The target is a YCII-related domain-containing protein from Persicobacter, possibly just one domain of it.

Target sequence: MKDYMILIFPEGSPEKHQPEQGGNDNISDIGRYLEKLSLQGHLKEAQPFDPGAVTIRGSQGDFEVTSIPPNEVDSAGYYIITAENMQEAVNIAKNDPRFNQGKWRMEIRSVMQIEGIDDEAAIIDNSLE

Starting binder: MSKEIRKAFKKLKRKTRKSVKKKLKKYRFNMNIIIDEKNLEPFFFLGFKNDLSREQRIEVFKKAKKIYDKYKKKFLKEVKKILQ

Co-folded model of the target and the binder:
Amino acid sequence: MKDYMILIFPEGSPEKHQPEQGGNDNISDIGRYLEKLSLQGHLKEAQPFDPGAVTIRGSQGDFEVTSIPPNEVDSAGYYIITAENMQEAVNIAKNDPRFNQGKWRMEIRSVMQIEGIDDEAAIIDNSLE
Amino acid sequence: MSKEIRKAFKKLKRKTRKSVKKKLKKYRFNMNIIIDEKNLEPFFFLGFKNDLSREQRIEVFKKAKKIYDKYKKKFLKEVKKILQ
């Protein structure tokens, strides 16, 4: 099992993917999908993004900072899942109900394993809220 | 959603979190309950930070979902009363 990050982008016109419209009335479908991933033991994290992003390019002393242009679409959010390989991660991502609602792009990346002490033990959640 | 339904949903989240943490306190996880406000239908999903096998993640989720399902039923009954 390896970890994969799935970064989610709507494609096409921003008007087609506006979440406040009835066109995004399948929150239940997304909820069922994420619940299914949990039941299958694939889910590690799923979070939507707030609107907006900033990019930074350059080097020390020569930075360019830009916002996402109004005519480009913003990332909607991400998942972190576990899968045996990239093909399984792709198959999991293809089942996202967003693909039934419009044109979407997902960027899927294998997460590099870095040696750490947390790999050896179950972690007891003390309280997050 | 109305104030009363929001209060009922907050209660579902609080009771589920408290009971899951008590019964499954040896695990660390991100626990999420979202609601489709149009249909008033909640959904439960769980992610893990620690290094569990897939079989362990499935087993832990099943235990957590059993707890959530109990409080989901109470939430749905309360919503029906509010909407009468």

All structures and shifts in binding described here were computed, and none was checked by measurement.

## Variant 1

Binder Lys15, a first-helix residue with no lasting target contact, was changed to Gln. Predicted binding stayed about level, so the starting design remained the reference. Gln15 also lacked a lasting contact, which probably explained the indifference.

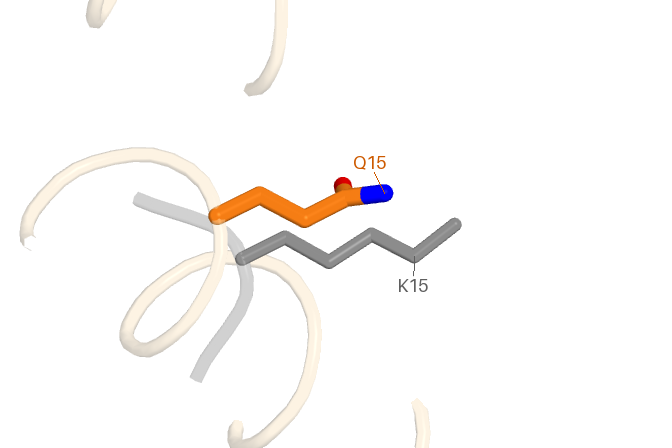
Lys15 to Gln, with no target residue near enough to draw; close-ups show old side chains gray, new ones orange and target residues blue. Throughout, dashed lines are the polar contacts of just the one model drawn; a bond that most other predictions lack is treated as absent in the text.

## Variant 2

Binder Lys26 went to Phe and Leu46 to Ile. Lys26, in a loop, had no regular target partner, while Leu46, on the second strand, hydrogen-bonded through its backbone to target Ser38.

The pair was predicted to boost binding and became the reference. Phe26 found no partner and Ile46 kept the backbone bond, but the binder shifted, bringing its first strand against target Glu45, Ala46 and Gln47. That repositioning may have supplied the gain, though neither change was tested alone.

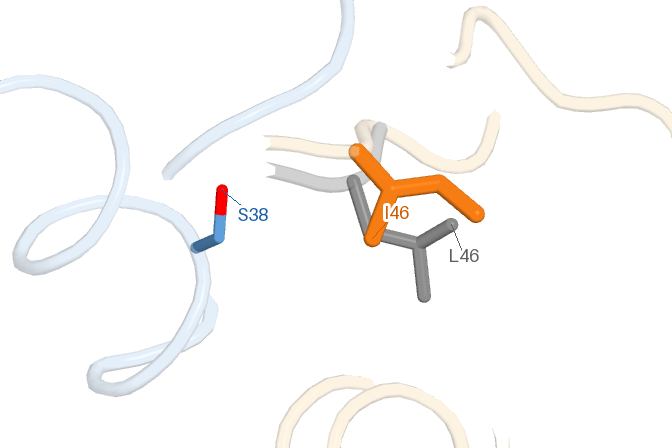
Leu46 to Ile, with target Ser38.

## Variant 3

Phe61, on the binder's second helix, rested against target Ser38 and Leu39 and was changed to Ala. Computed binding went up, making this the reference.

Ala61 still touched target Leu39, and binder Lys65, a turn away, now lay against target Glu35 and Leu39. Removing the bulky ring probably let the helices settle together.

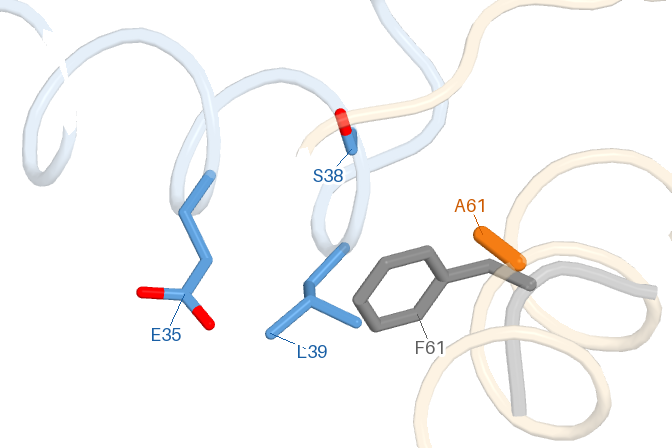
Phe61 to Ala, with target Glu35, Ser38 and Leu39.

## Variant 4

In the binder's second helix, Lys63 went to Ile and Lys65 to Asn. Lys63 had no consistent target contact, whereas Lys65 leaned on target Glu35 and Leu39 and formed a salt bridge with Glu35.

The variant came out far behind in the prediction and was dropped. It could not be placed reliably on the target. Asn is short and polar, so it may have left Leu39 uncovered, although Ile63 could also have contributed.

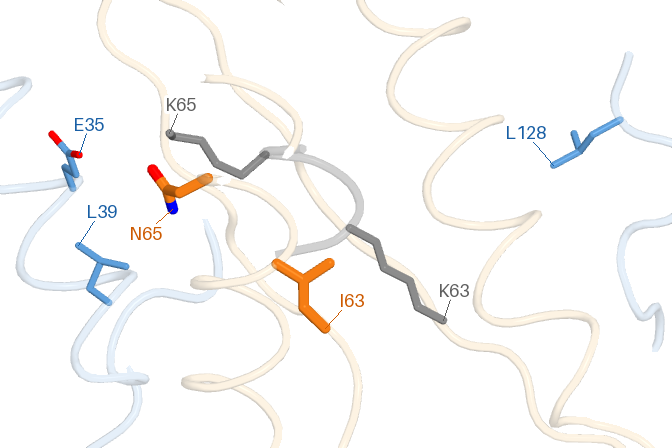
Lys65 to Asn and Lys63 to Ile, with target Glu35, Leu39 and Leu128.

## Variant 5

Binder Phe43, on the second strand, covered target Ser28, Gly31 and Arg32 and was changed to Tyr. The modelled interaction was essentially unchanged, and the reference stood.

Tyr43 covered the same patch and added hydrogen bonds to target Ser28 and Arg32. Such bonds often gain little because they replace bonds to water.

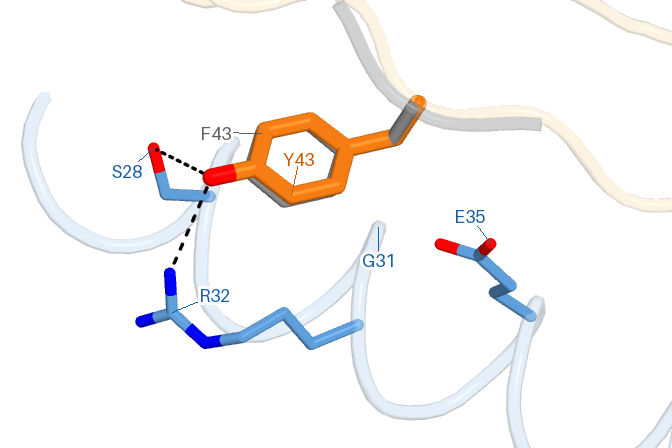
Phe43 to Tyr, with target Ser28, Gly31, Arg32 and Glu35.

## Variant 6

Binder Asn50, a loop residue without a regular partner, went to Gly. Lys65, which touched target Leu39 and paired with target Glu35, went to Arg.

Computed binding fell sharply, and both changes were discarded. No dependable bound arrangement emerged, so contacts offered no explanation. Arg preserved the charge, but its broad polar tip might have fitted poorly, or Gly might have loosened the loop.

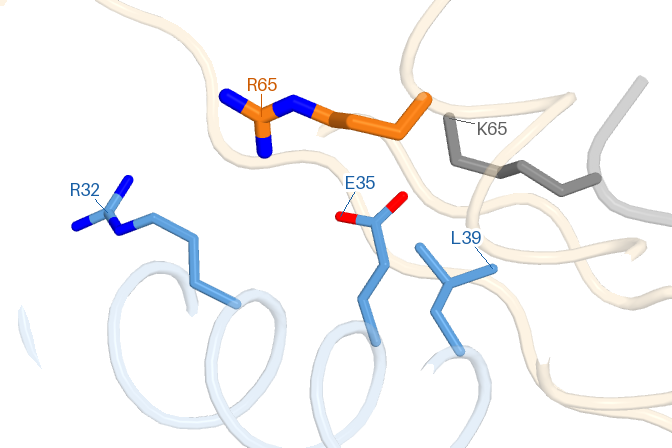
Lys65 to Arg, laid onto the earlier design's pose, with target Arg32, Glu35 and Leu39.

## Variant 7

Binder Ala61, which touched target Leu39, was changed to Ile. This was predicted to diminish binding, so Ala stayed.

Ile61 reached target Ser38 as well as Leu39, but binder Lys65 lost its salt bridge to target Glu35, and binder Arg54 its hydrogen bond to target His42. Like Phe before it, Ile was probably too large for the helix to seat well.

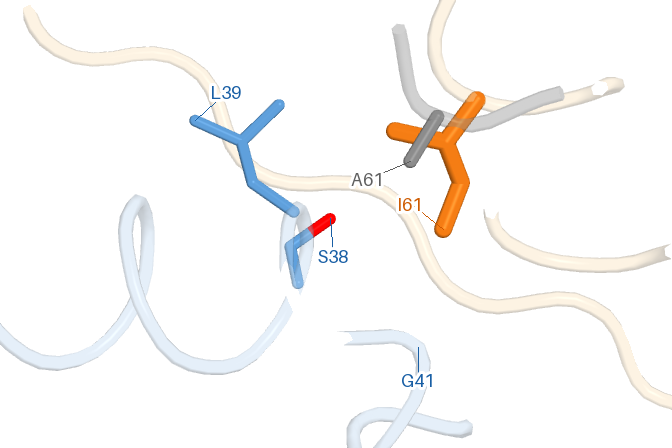
Ala61 to Ile, with target Ser38, Leu39 and Gly41.

## Variant 8

Binder Asp36 went to Glu and Arg54 to Lys. Asp36, on the first strand, hydrogen-bonded to target Ser28. Arg54, on the second helix, lay against target Met1, Gly41 and His42, bonding to His42 and the Gln40 backbone.

The modelled interaction got weaker, and the reference was kept. Glu36 held target Ser28 and also reached Asn24 and Asp25, while Lys54 retained only target Met1. Losing the bonds to the target loop may have cost something, as might placing Glu near the acidic Asp25.

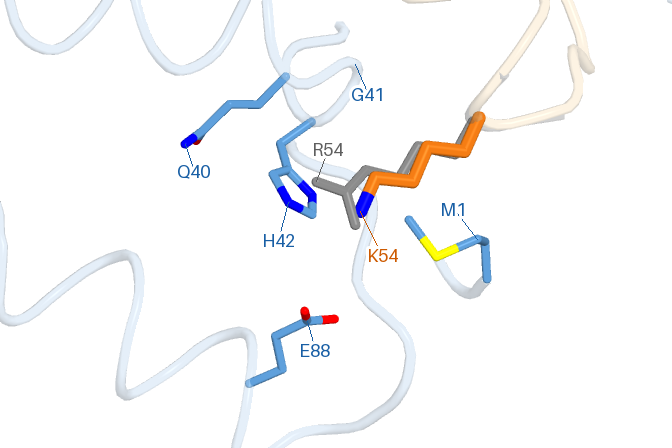
Arg54 to Lys, with target Met1, Gln40, Gly41, His42 and Glu88.

## Variant 9

Binder Tyr27, a loop residue with no persistent target contact, went to Trp. Ile46, whose backbone bonded to target Ser38, went to Tyr.

This variant was predicted to bind much more weakly and was set aside. Trp27 touched target Ile123 and Tyr46 kept the backbone bond, while binder Asn30 lost its bond to target Ala46. These contacts hardly explained so large a drop; either bigger side chain might have disturbed the fit.

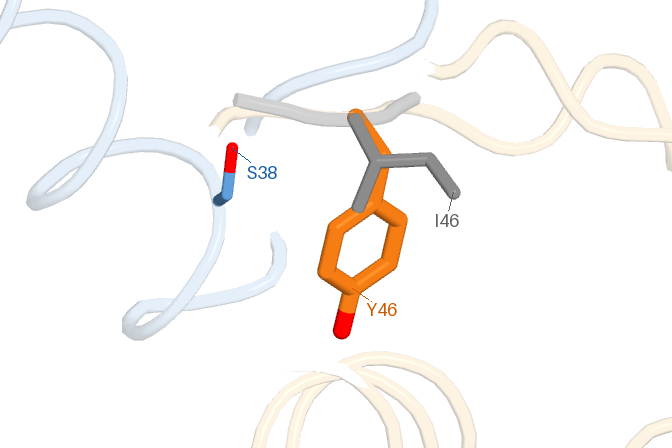
Ile46 to Tyr, with target Ser38.

## Variant 10

Ile34, on the binder's first strand and touching target Ile27, went to Phe. Glu59, on the second helix without a target partner, went to His.

The variant came out roughly even in the prediction and was not adopted. Phe34 extended to target Gly31 while keeping Ile27, and His59 stayed unengaged. Either hydrophobic side chain seemed adequate at 34.

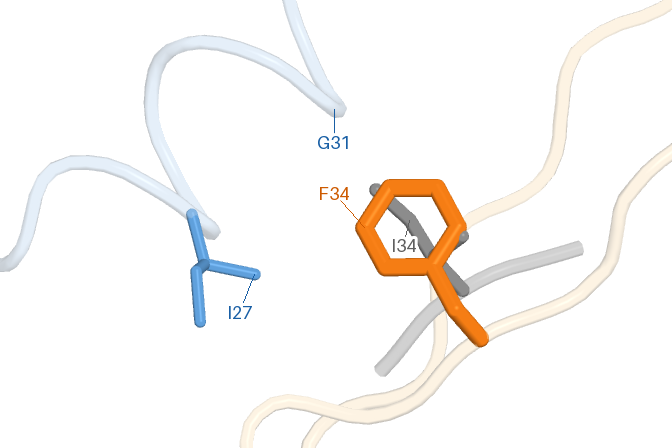
Ile34 to Phe, with target Ile27 and Gly31.

## Variant 11

Binder Arg28, in a loop and by now without a regular contact, went to Glu. Phe43, lying over target Ser28, Gly31 and Arg32, went to Ile.

Computed binding barely moved, leaving the reference in place. Glu28 remained free, and Ile43 covered the same target patch, suggesting that it needed hydrophobic cover but not necessarily a ring.

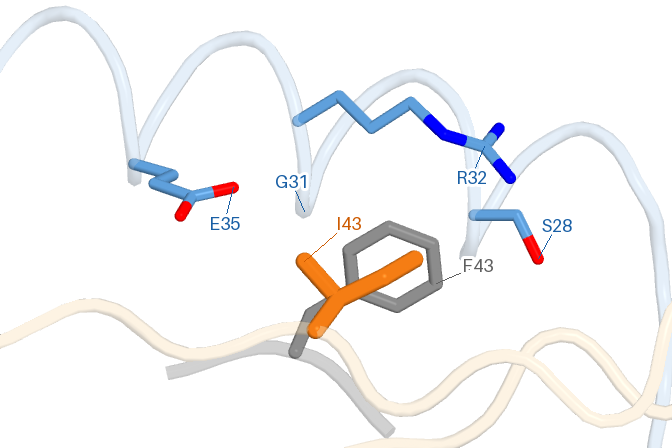
Phe43 to Ile, with target Ser28, Gly31, Arg32 and Glu35.

## Variant 12

Binder Asp36, hydrogen-bonded to target Ser28, went to Asn. Lys65, which touched target Leu39 and formed the salt bridge with Glu35, went to Phe.

The modelled interaction got stronger, and this became the reference. Asn36 kept its bond, and Phe65 spread across target Glu35, Ser38 and Leu39. Binder Phe43 also reached target Glu35, as did a hydrogen bond from the backbone of binder Phe44. Broad nonpolar cover plausibly outweighed the lost salt bridge, though Asn36 may have shared the credit.

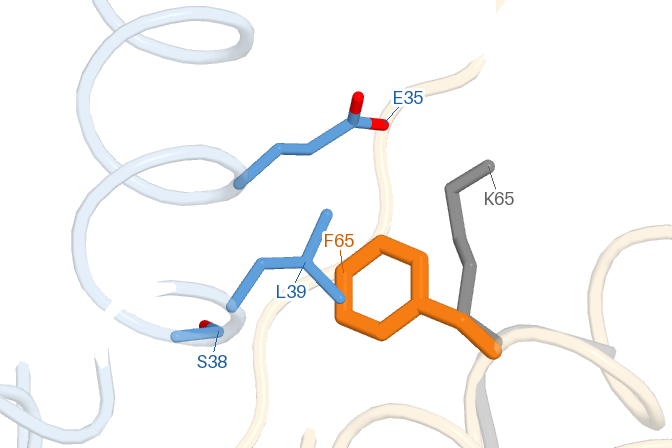
Lys65 to Phe, with target Glu35, Ser38 and Leu39.

## Variant 13

On the binder's first strand, Asn30, which only grazed target Lys44 and Glu45, went to His. Asn36, bonded to target Ser28, returned to Asp.

Predicted binding held about steady, and neither change was kept. His30 touched target Glu45 and bonded to the Ala46 backbone, while Asp36 bonded to target Asn24 and Ser28. The tolerance for Asp hinted that Phe65 had mattered more in variant 12, unless His30 masked a loss.

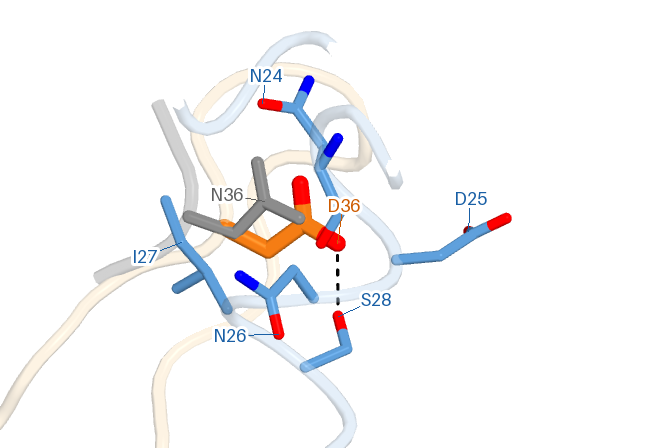
Asn36 to Asp, with target Asn24, Asp25, Asn26, Ile27 and Ser28.

## Variant 14

Binder Ser19, on the first helix without a target partner, went to Ala. Arg54, which engaged target Met1, Gln40, Gly41 and His42, went to Gln.

The prediction showed no clear difference, so the reference stood. Ala19 made no lasting contact. Gln54 lost target His42 but kept Met1, Gly41 and the bond to the Gln40 backbone. Lys in variant 8 had missed those last two, so reaching them perhaps mattered more than charge.

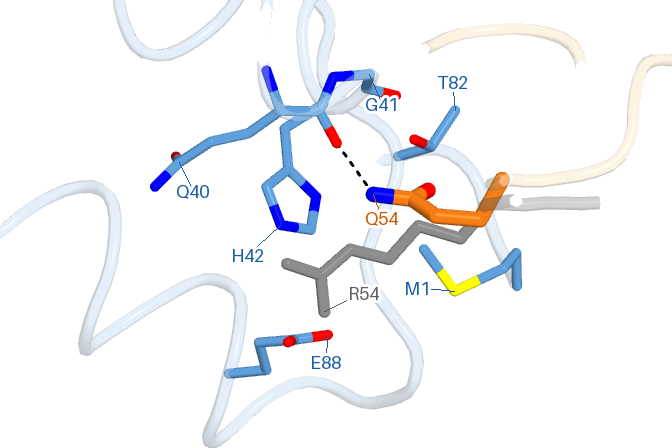
Arg54 to Gln, with target Met1, Gln40, Gly41, His42, Thr82 and Glu88.

## Variant 15

Binder Phe43, now covering target Glu35 along with Ser28, Gly31 and Arg32, was again changed to Tyr. Computed binding was much the same, and Phe stayed. Tyr43 kept that coverage and bonded to target Ser28 and Arg32, but its hydroxyl again seemed dispensable.

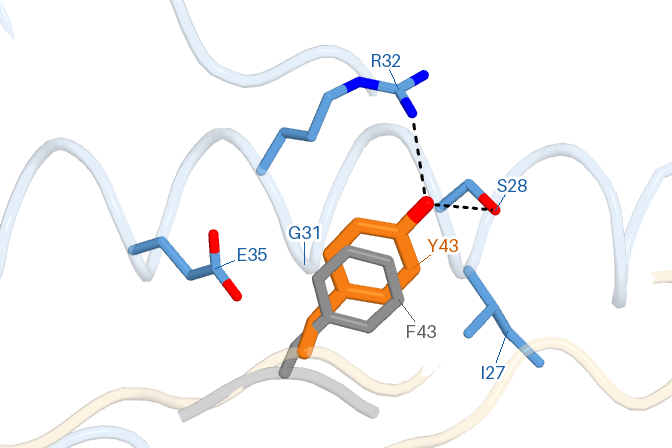
Phe43 to Tyr, with target Ile27, Ser28, Gly31, Arg32 and Glu35.

## Variant 16

Binder Asn30, brushing target Lys44 and Glu45, went to His, and Phe43, spanning target Ser28, Gly31, Arg32 and Glu35, went to Tyr.

The variant finished about level in the prediction and was not adopted. His30 touched target Glu45 and bonded to Gln47, while Tyr43 kept its patch and bonded to target Ser28. These polar contacts probably did little more than replace water.

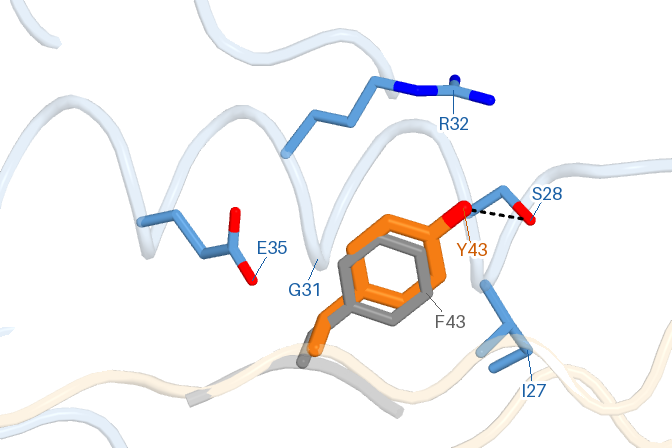
Phe43 to Tyr, with target Ile27, Ser28, Gly31, Arg32 and Glu35.

## What the predictions favored

Variant 12 was the best overall, carrying Lys26 to Phe, Asp36 to Asn, Leu46 to Ile, Phe61 to Ala and Lys65 to Phe. It was predicted to bind far more tightly than the starting design, with a confidently modelled interface.

Final binder: MSKEIRKAFKKLKRKTRKSVKKKLKFYRFNMNIIINEKNLEPFFFIGFKNDLSREQRIEVAKKAFKIYDKYKKKFLKEVKKILQ

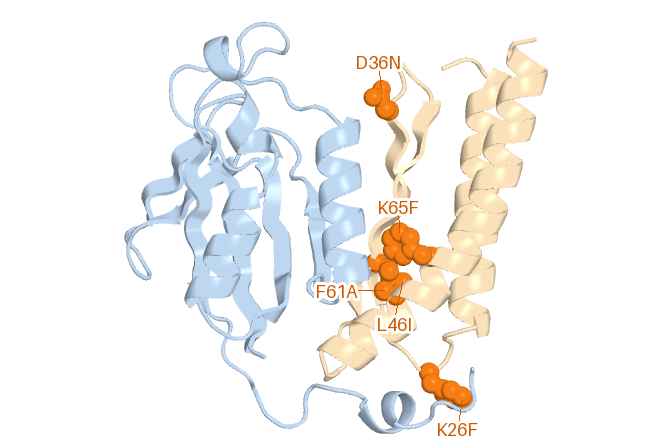
The final complex, with the target pale blue, the binder pale orange and side chains differing from the start as orange spheres.

The predictions favored hydrophobic cover along the target helix from Ser28 to Leu39. Binder position 43 accepted Phe, Tyr or Ile, while Phe45 lay against target Leu34, Leu43 and Ala46. Backbone bonds from binder positions 44 and 46 held target Glu35 and Ser38. Facing target Leu39, the preferred combination was a small Ala at 61 and a broad Phe at 65.

At the edges, Asn or Asp at binder position 36 suited target Ser28, and Arg or Gln at 54 reached the target around Gln40 and Gly41, alongside binder Arg57 and Ile58. Extra hydrogen bonds at 30 and 43 brought no clear predicted benefit.

The clearest thing to avoid was bulk at 61. Asn or Arg at 65, Lys at 54 with Glu at 36, and Tyr at 46 with Trp at 27 also fared badly in the predictions, though all came from paired changes that left individual blame uncertain.